Fitting an antibody to the surface of a ParE-like toxin

The surface this antibody covers is a patch of largely hydrophobic strands, bordered by helices and loops and dotted with charged side chains. It belongs to a bacterial ParE-like toxin domain-containing protein. All structures and binding effects described here come from computational prediction, not laboratory measurement.

Target sequence: MISHTTDRFRKALKELPDHIQHQAKVAFELWKKNPYHPSLRFKQIHSSKPIYSVRIGRGYRAIGVQEDEVMIWFWIGSHADYDKLITQI

Starting antibody Fv: VH: QVQLVQSGAEVKKPGASVKLSCKASGFTSNRLIISWVRQAPGQGLEWMGEIIFKDGKTNYAQKFQGRVTITADTSTSTAYMELSSLRSEDTAVYYCARVLRFPIPFPGVEYITYISSWGQGTLVTVSS VL: DIQMTQSPSSLSASVGDKVTITCHASQGINENLAWYQQKPGKAPKPLIYANTLLGSGVPSRFSGGGSGADYTLTISSLQPEDFATYYCQQLWRFPFTFGQGTKVEIK

Predicted structure:
């Protein structure tokens, strides 16, 4: 599995606490090796589009879009912001 | 690993048509998109068009509109490109390429698109 | 159509040199830019997509940058296998046009 991030994602990540930035890095390396690892809670969050979420620590999630073996992470934020965002998808 | 295998070289006379094939394998998604790009001898790359296998939707460069037809057979994962009314300047290597298109839903519908793999190329020679 | 202009058309460099290739779009393309390497007789090889994302197996000496209408490909320390022709491509609006290419030659 190949994991990439957008510019918007990277800017959002830099605004998060340092320990969350580290947890995100660990999660993405784990996703590359085993995307179905239980700690990731990797799941499709759109009924027809290849849009997925993964858990980053206890209070954060990341959203990406996948084709084949390539994932592009385009959003990261708190679980509260995530809940609000997924109603718009 | 996605592989794109193209049909063999063609020699044509001006005014004829050519139909090239591109068979895709090794993909895991039903969202296959194939584009066609050509390169005349000693020249750069020229995008011709694409097809989305799921719905058969095509996009063509205006330069080729009316002469190019791109089709797909989803059951065999094969794209075809037919170019009609051939001229000597159509002599080129024709590549098919797998397009990855990533729908980003925010703030509006935006896409990240790139060509992830290329076929080996098919030389088409148009000579009188 | 969005016109893509690469600069320079060719350059000569030595192994170990830093090489920078620029690509100018006739309008903003919102970082929807890819870079390809092509060697004679071979299909293009993807290097970079979405301006800054390295393709699979691409060495870290390759990097992309820029925004709006002006983009760069940088090779931080040129290697013998890097002598090739490089193309940019915009992937923002149909038709997905290419730059004319930049040939990197050994000095």
């Amino acid at each position: 599995m190949i994991s990439h991030t957008t510019d918007r994602f990277r800017k959002a990540l830099k605004e998060l606490p340092d320990h969350i930035q580290h947890q995100a890095k660990v999660a993405f390396e784990l996703w590359k090796k085993n995307p179905y690892h239980p700690s990731l809670r990797f799941k499709q969050i759109h009924s027809s589009k290849p849009i997925y979420s993964v858990r980053i620590g206890r209070g954060y999630r990341a959203i990406g879009v996948q084709e084949d073996e390539v994932m592009i992470w385009f959003w990261i934020g708190s679980h509260a912001d995530y809940d609000k965002l997924i109603t718009q998808i | 690993q996605v592989q794109l295998v193209q049909s063999g070289a063609e020699v044509k006379k001006p005014g004829a048509s050519v139909k090239l094939s591109c068979k895709a394998s090794g993909f895991t998604s039903n969202r296959l998109i194939i584009s066609w790009v050509r390169q005349a001898p000693g020249q750069g790359l020229e995008w011709m068009g694409e097809i989305i296998f799921k719905d058969g939707k095509t996009n063509y460069a205006q330069k080729f509109q009316g002469r190019v037809t791109i089709t797909a057979d989803t059951s065999t994962s094969t794209a075809y490109m037919e170019l009609s009314s051939l001229r000597s300047e159509d002599t080129a290597v024709y590549y098919c390429a797998r397009v990855l298109r990533f729908p980003i839903p925010f703030p509006g519908v935006e896409y990240i698109t790139y060509i992830s793999s290329w076929g080996q190329g098919t030389l088409v020679t148009v000579s009188s | 159509d969005i016109q893509m202009t690469q600069s320079p058309s060719s350059l000569s460099a030595s192994v170990g040199d830093k090489v920078t290739i620029t690509c100018h779009a006739s309008q903003g393309i919102n970082e929807n830019l890819a870079w390809y390497q092509q060697k004679p007789g071979k299909a293009p090889k993807p290097l970079i997509y979405a301006n800054t994302l390295l393709g699979s197996g691409v060495p870290s000496r390759f990097s992309g940058g820029g925004s709006g209408a002006d983009y760069t490909l940088t090779i931080s320390s040129l290697q013998p296998e890097d002598f090739a022709t490089y193309y940019c491509q915009q992937l923002w609006r149909f038709p997905f046009t290419f730059g004319q290419g930049t040939k990197v030659e050994i000095k």

HC and LC mark the antibody's heavy and light chains, and residues without a prefix belong to the target. Numbering is sequential along each chain.

Problem: HC F102, in CDR-H3, rests against V65, Q66, E67, V70 and I72. What does HC F102->I do?

Solution: It is expected to reduce affinity. Isoleucine keeps V65, E67 and I72 but loses Q66 and V70, and nearby packing loosens. The broad ring probably covers this patch better.

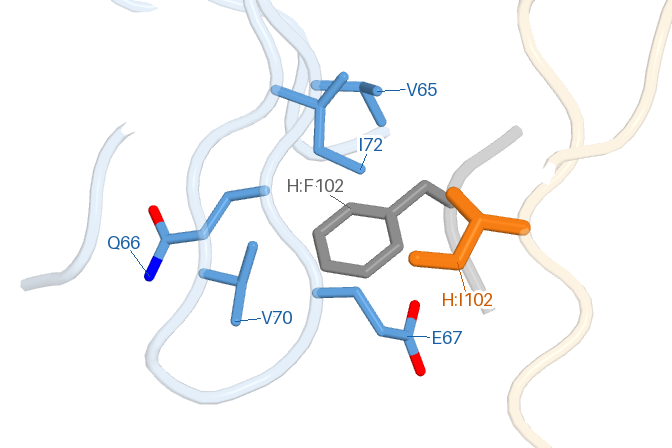
HC F102->I beside V65, Q66, E67, V70 and I72, with the old side chain gray, the new one orange and target residues blue. Dashes in these pictures mark polar contacts in a single prediction; the text counts only contacts that most of the models share.

Problem: Further along that loop, HC P105 lies against I51 and F74. How does HC P105->L fare?

Solution: The mutation is predicted to destabilize the complex. Leucine keeps I51 and reaches H46, K49 and I89, but leaves F74. Losing that contact, or proline's rigidity, may outweigh the additions.

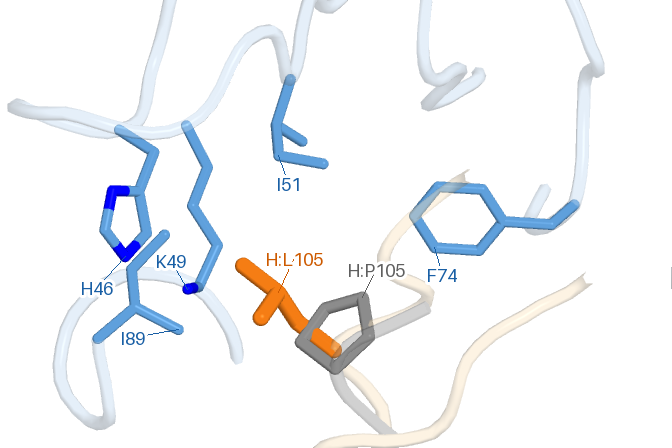
HC P105->L with H46, K49, I51, F74 and I89.

Problem: What if the ring spanning V65, Q66, E67, V70 and I72 becomes leucine, in HC F102->L?

Solution: Affinity is expected to drop sharply. No reliable binding pose emerges, so there are no new contacts to read. Hydrophobicity alone seems insufficient here.

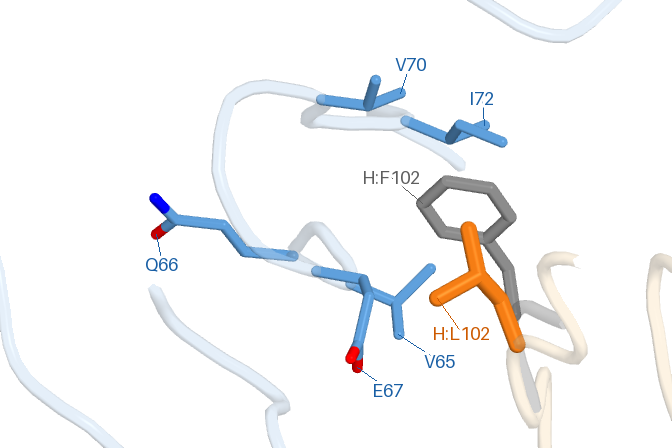
HC F102->L with V65, Q66, E67, V70 and I72.

Problem: HC R31, in CDR-H1, leans on P50 and E67 and forms a salt bridge with the latter. What follows from HC R31->Y?

Solution: A less stable complex is predicted. Tyrosine only grazes E67, and HC F106 loses its backbone hydrogen bond to R8. The missing charge pair is a likely cause.

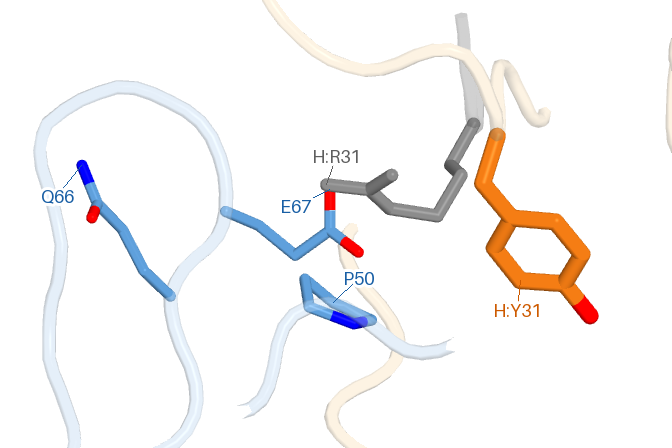
HC R31->Y near P50, Q66 and E67.

Problem: Beside that salt bridge, HC S29 hydrogen-bonds to E67 and, through its backbone, to D68. What about HC S29->E/R31->Q?

Solution: The pair is expected to reduce affinity. HC E29 finds no lasting contact, and HC Q31 just brushes E67. Adding negative charge while removing positive charge probably suits this acidic edge poorly, though the two effects cannot be separated.

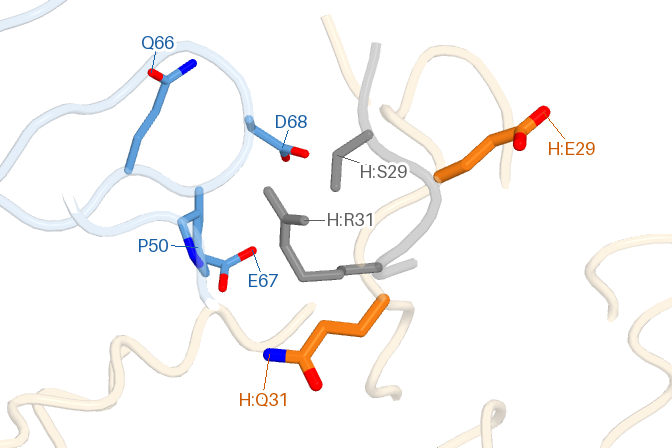
HC S29->E/R31->Q near P50, Q66, E67 and D68.

Problem: LC L54, in CDR-L2, makes a backbone hydrogen bond to H4. Does LC L54->E matter?

Solution: Predicted affinity is essentially unchanged, so the starting design remains the running best. The bond gives way to a faint contact with H4, apparently at little net cost.

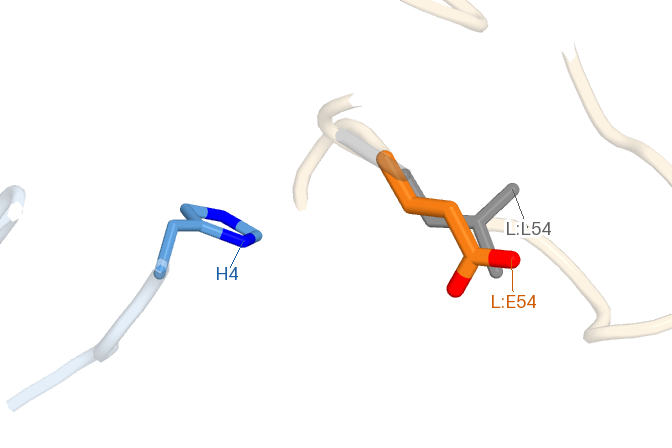
LC L54->E beside H4.

Problem: HC I104, in CDR-H3, sits against F74. What happens with the larger side chain of HC I104->F?

Solution: It is predicted to destabilize the complex. Phenylalanine keeps F74, adding V65 and a backbone hydrogen bond to K49. However, HC R31 stops packing against E67 and HC F106 loses its bond to R8, suggesting that the bulk unsettles other parts of the interface.

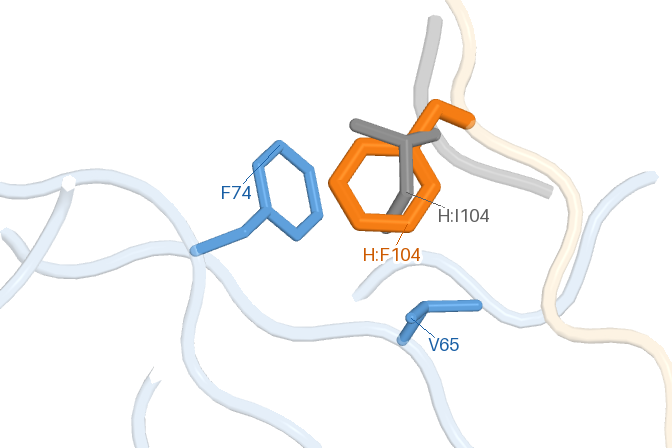
HC I104->F with V65 and F74.

Problem: Back at the residue whose backbone bonds to H4, what does LC L54->K bring?

Solution: Lysine is expected to enhance affinity, and this design becomes the running best. The bond to H4 stays, and HC L100 gains contact with E67. The lysine itself gains no partner, so its contacts do not explain the benefit.

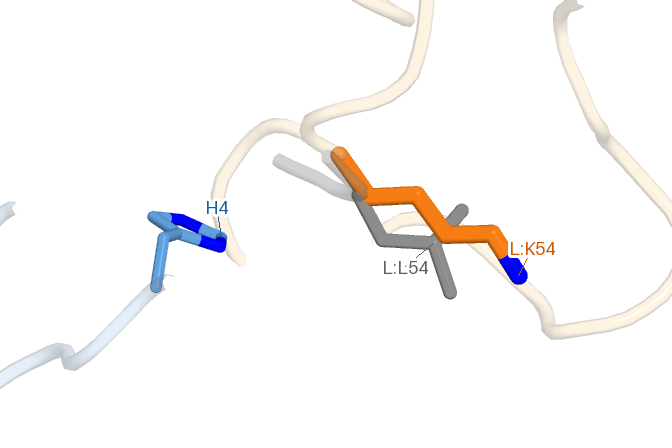
LC L54->K beside H4.

Problem: In CDR-H3, HC L100 now meets E67 and D68, while HC R101 skims E67. How does HC L100->N/R101->W fare?

Solution: This design is predicted to destabilize the complex severely, and the antibody cannot be placed with confidence. Lost packing, lost positive charge or added bulk could each contribute.

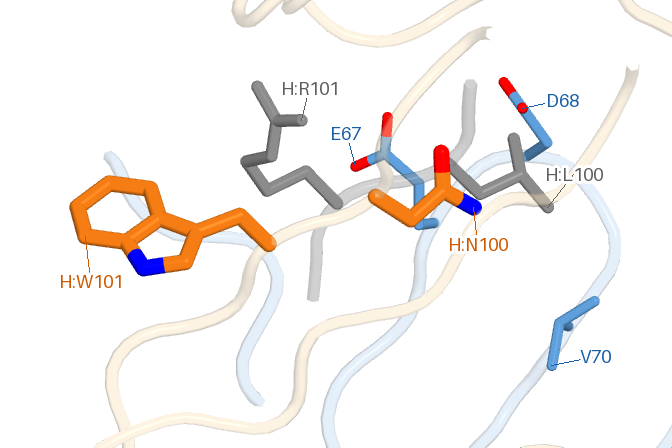
HC L100->N/R101->W near E67, D68 and V70.

Problem: HC F102 still covers V65, Q66, E67, V70 and I72. What does a charge do there, in HC F102->D?

Solution: Reduced affinity is expected. The antibody adopts a different pose, with the aspartate against T6. A small acid is probably a poor match for hydrophobic residues flanking E67.

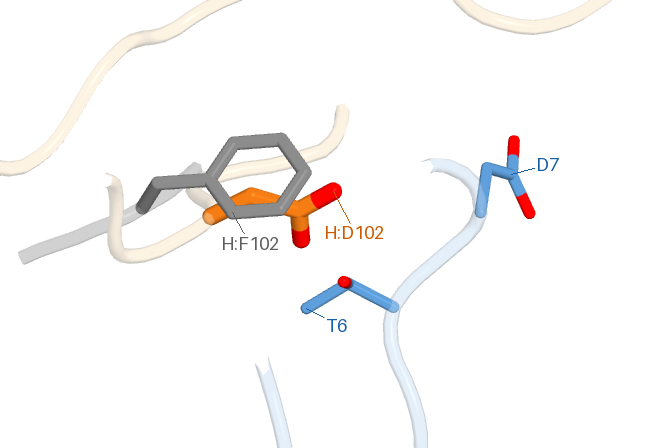
HC F102->D near T6 and D7, with the old binder laid onto the new pose.

Problem: LC K54 holds H4 through its backbone. What comes of LC K54->H?

Solution: Predicted stability is about level, and the running best keeps lysine. Histidine makes the same backbone bond, but so does the original leucine, so that bond cannot explain the preferences here.

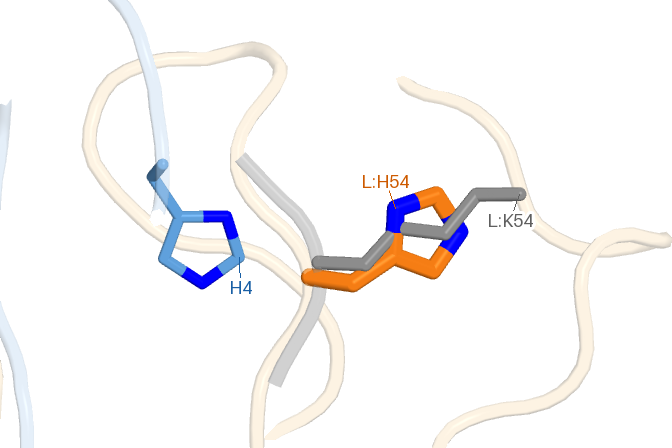
LC K54->H beside H4.

Problem: HC S29 hydrogen-bonds to E67, while HC R31 pairs with that acid and touches P50. What is the effect of HC S29->K/R31->H?

Solution: Together they are expected to reduce affinity. Lysine makes no persistent contact, and histidine hardly reaches E67. HC P103 also leaves K49 and P50, and LC K54 loses its bond to H4. Side-chain geometry seems to matter here as well as charge.

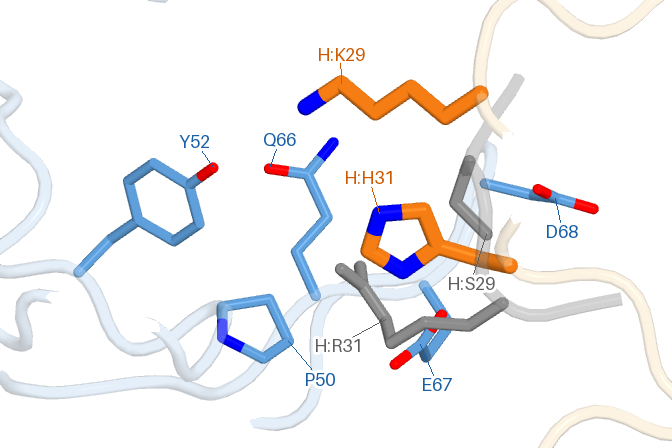
HC S29->K/R31->H near P50, Y52, Q66, E67 and D68.

Problem: HC E110, in CDR-H3, has no consistent contact with the target. Does HC E110->Y make a difference?

Solution: It is predicted to stabilize the complex and joins LC L54->K in the running best. Tyrosine only brushes T6, but HC I104 gains packing against V65 and HC F106 against R8, while HC R31 loses packing against E67 and HC P103 against P50. The benefit may be indirect, through a resettled loop or the removal of a negative charge.

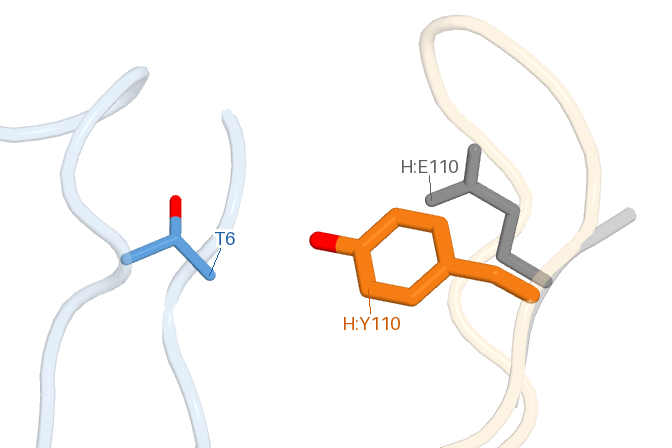
HC E110->Y beside T6.

Problem: HC T28, in CDR-H1, hydrogen-bonds with D68, and the framework residue LC Y49 lightly touches H4, V70 and I72. What about HC T28->A/LC Y49->L?

Solution: Little change in affinity is expected, and neither mutation is kept. Both positions lose their contacts, HC S29 loses its bonds to E67 and D68, and HC L100 leaves E67. A new salt bridge from HC R98 to E69, and HC L100 meeting V70, may compensate.

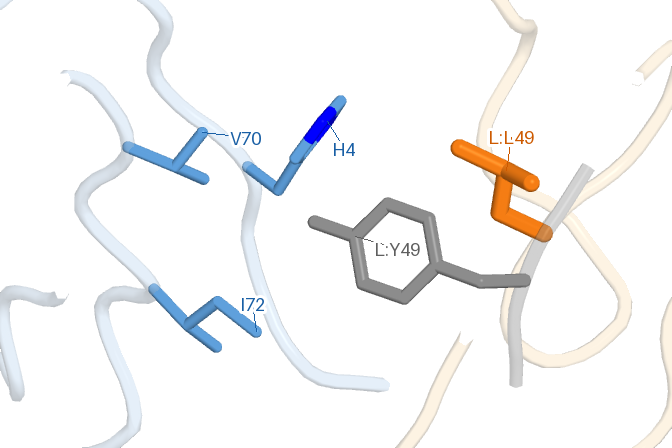
LC Y49->L with H4, V70 and I72.

Problem: In CDR-H3, HC F106 nestles among R8, F74, W75 and L85, while HC V109 has no regular target partner. What does HC F106->Y/V109->P do?

Solution: The pair is expected to enhance affinity, and both enter the running best. Tyrosine keeps the same neighbors and proline stays off the target, so contacts do not explain the gain. Proline might stiffen the loop, or the hydroxyl might suit the polar surroundings of R8, but neither mutation is tested alone.

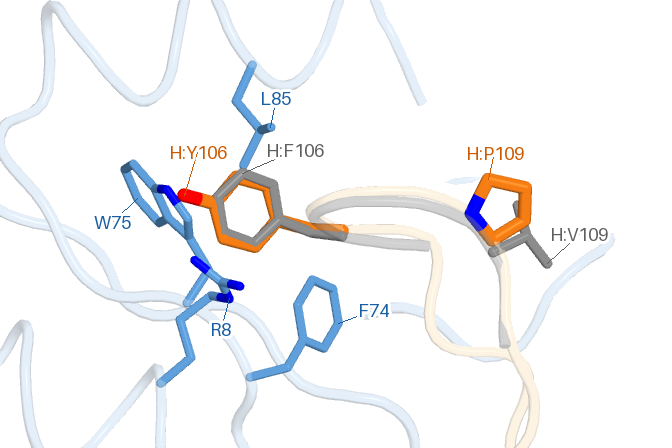
HC F106->Y/V109->P with R8, F74, W75 and L85.

Problem: HC L100 rests on E67. How does a ring fare there, in HC L100->F?

Solution: It is predicted to destabilize the complex, so leucine stays. Phenylalanine still meets E67, while LC Y49 gains a hydrogen bond to H4 and HC P103 leaves K49. The ring may nudge the loop, though these changes give no clear cause.

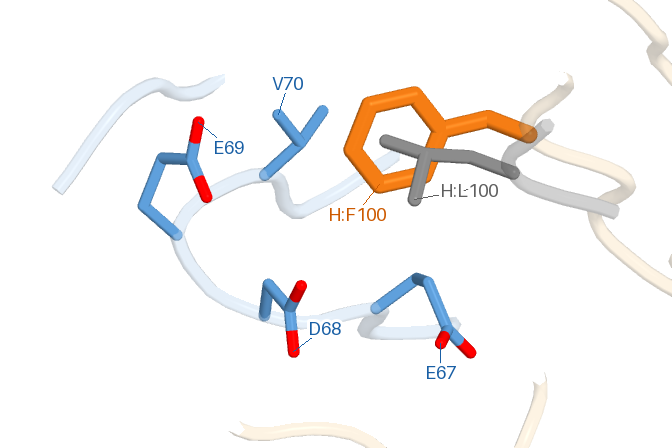
HC L100->F near E67, D68, E69 and V70.

The best design overall carries HC F106->Y/V109->P/E110->Y and LC L54->K. It is predicted to form a far more stable complex than the starting antibody, with a confidently modelled interface.

Final sequence: VH: QVQLVQSGAEVKKPGASVKLSCKASGFTSNRLIISWVRQAPGQGLEWMGEIIFKDGKTNYAQKFQGRVTITADTSTSTAYMELSSLRSEDTAVYYCARVLRFPIPYPGPYYITYISSWGQGTLVTVSS VL: DIQMTQSPSSLSASVGDKVTITCHASQGINENLAWYQQKPGKAPKPLIYANTLKGSGVPSRFSGGGSGADYTLTISSLQPEDFATYYCQQLWRFPFTFGQGTKVEIK

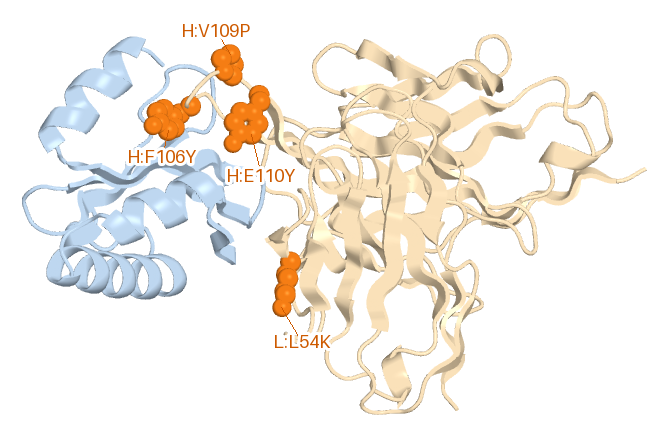
The final complex, with the target pale blue, the binder pale orange and the mutated side chains as orange spheres.

Against this target, the predictions favor a hydrophobic CDR-H3 shaped to the strands. Phenylalanine at HC 102 covers V65, V70 and I72, HC I104 and HC P105 meet F74, and an aromatic ring at HC 106 lies among R8, F74, W75 and L85. At the acidic edge, they favor a small hydrogen-bonding residue at HC 29 together with arginine at HC 31 and leucine at HC 100, all engaging E67, while HC R98 pairs with D68.

The predicted gains come with few new direct contacts: lysine or histidine at LC 54, tyrosine at HC 110, and HC Y106 together with HC P109. The changes to avoid, by these predictions, are removing the ring at HC 102, swapping HC P105 for leucine, putting bulkier rings at HC 100 or HC 104, and giving up the salt bridge to E67.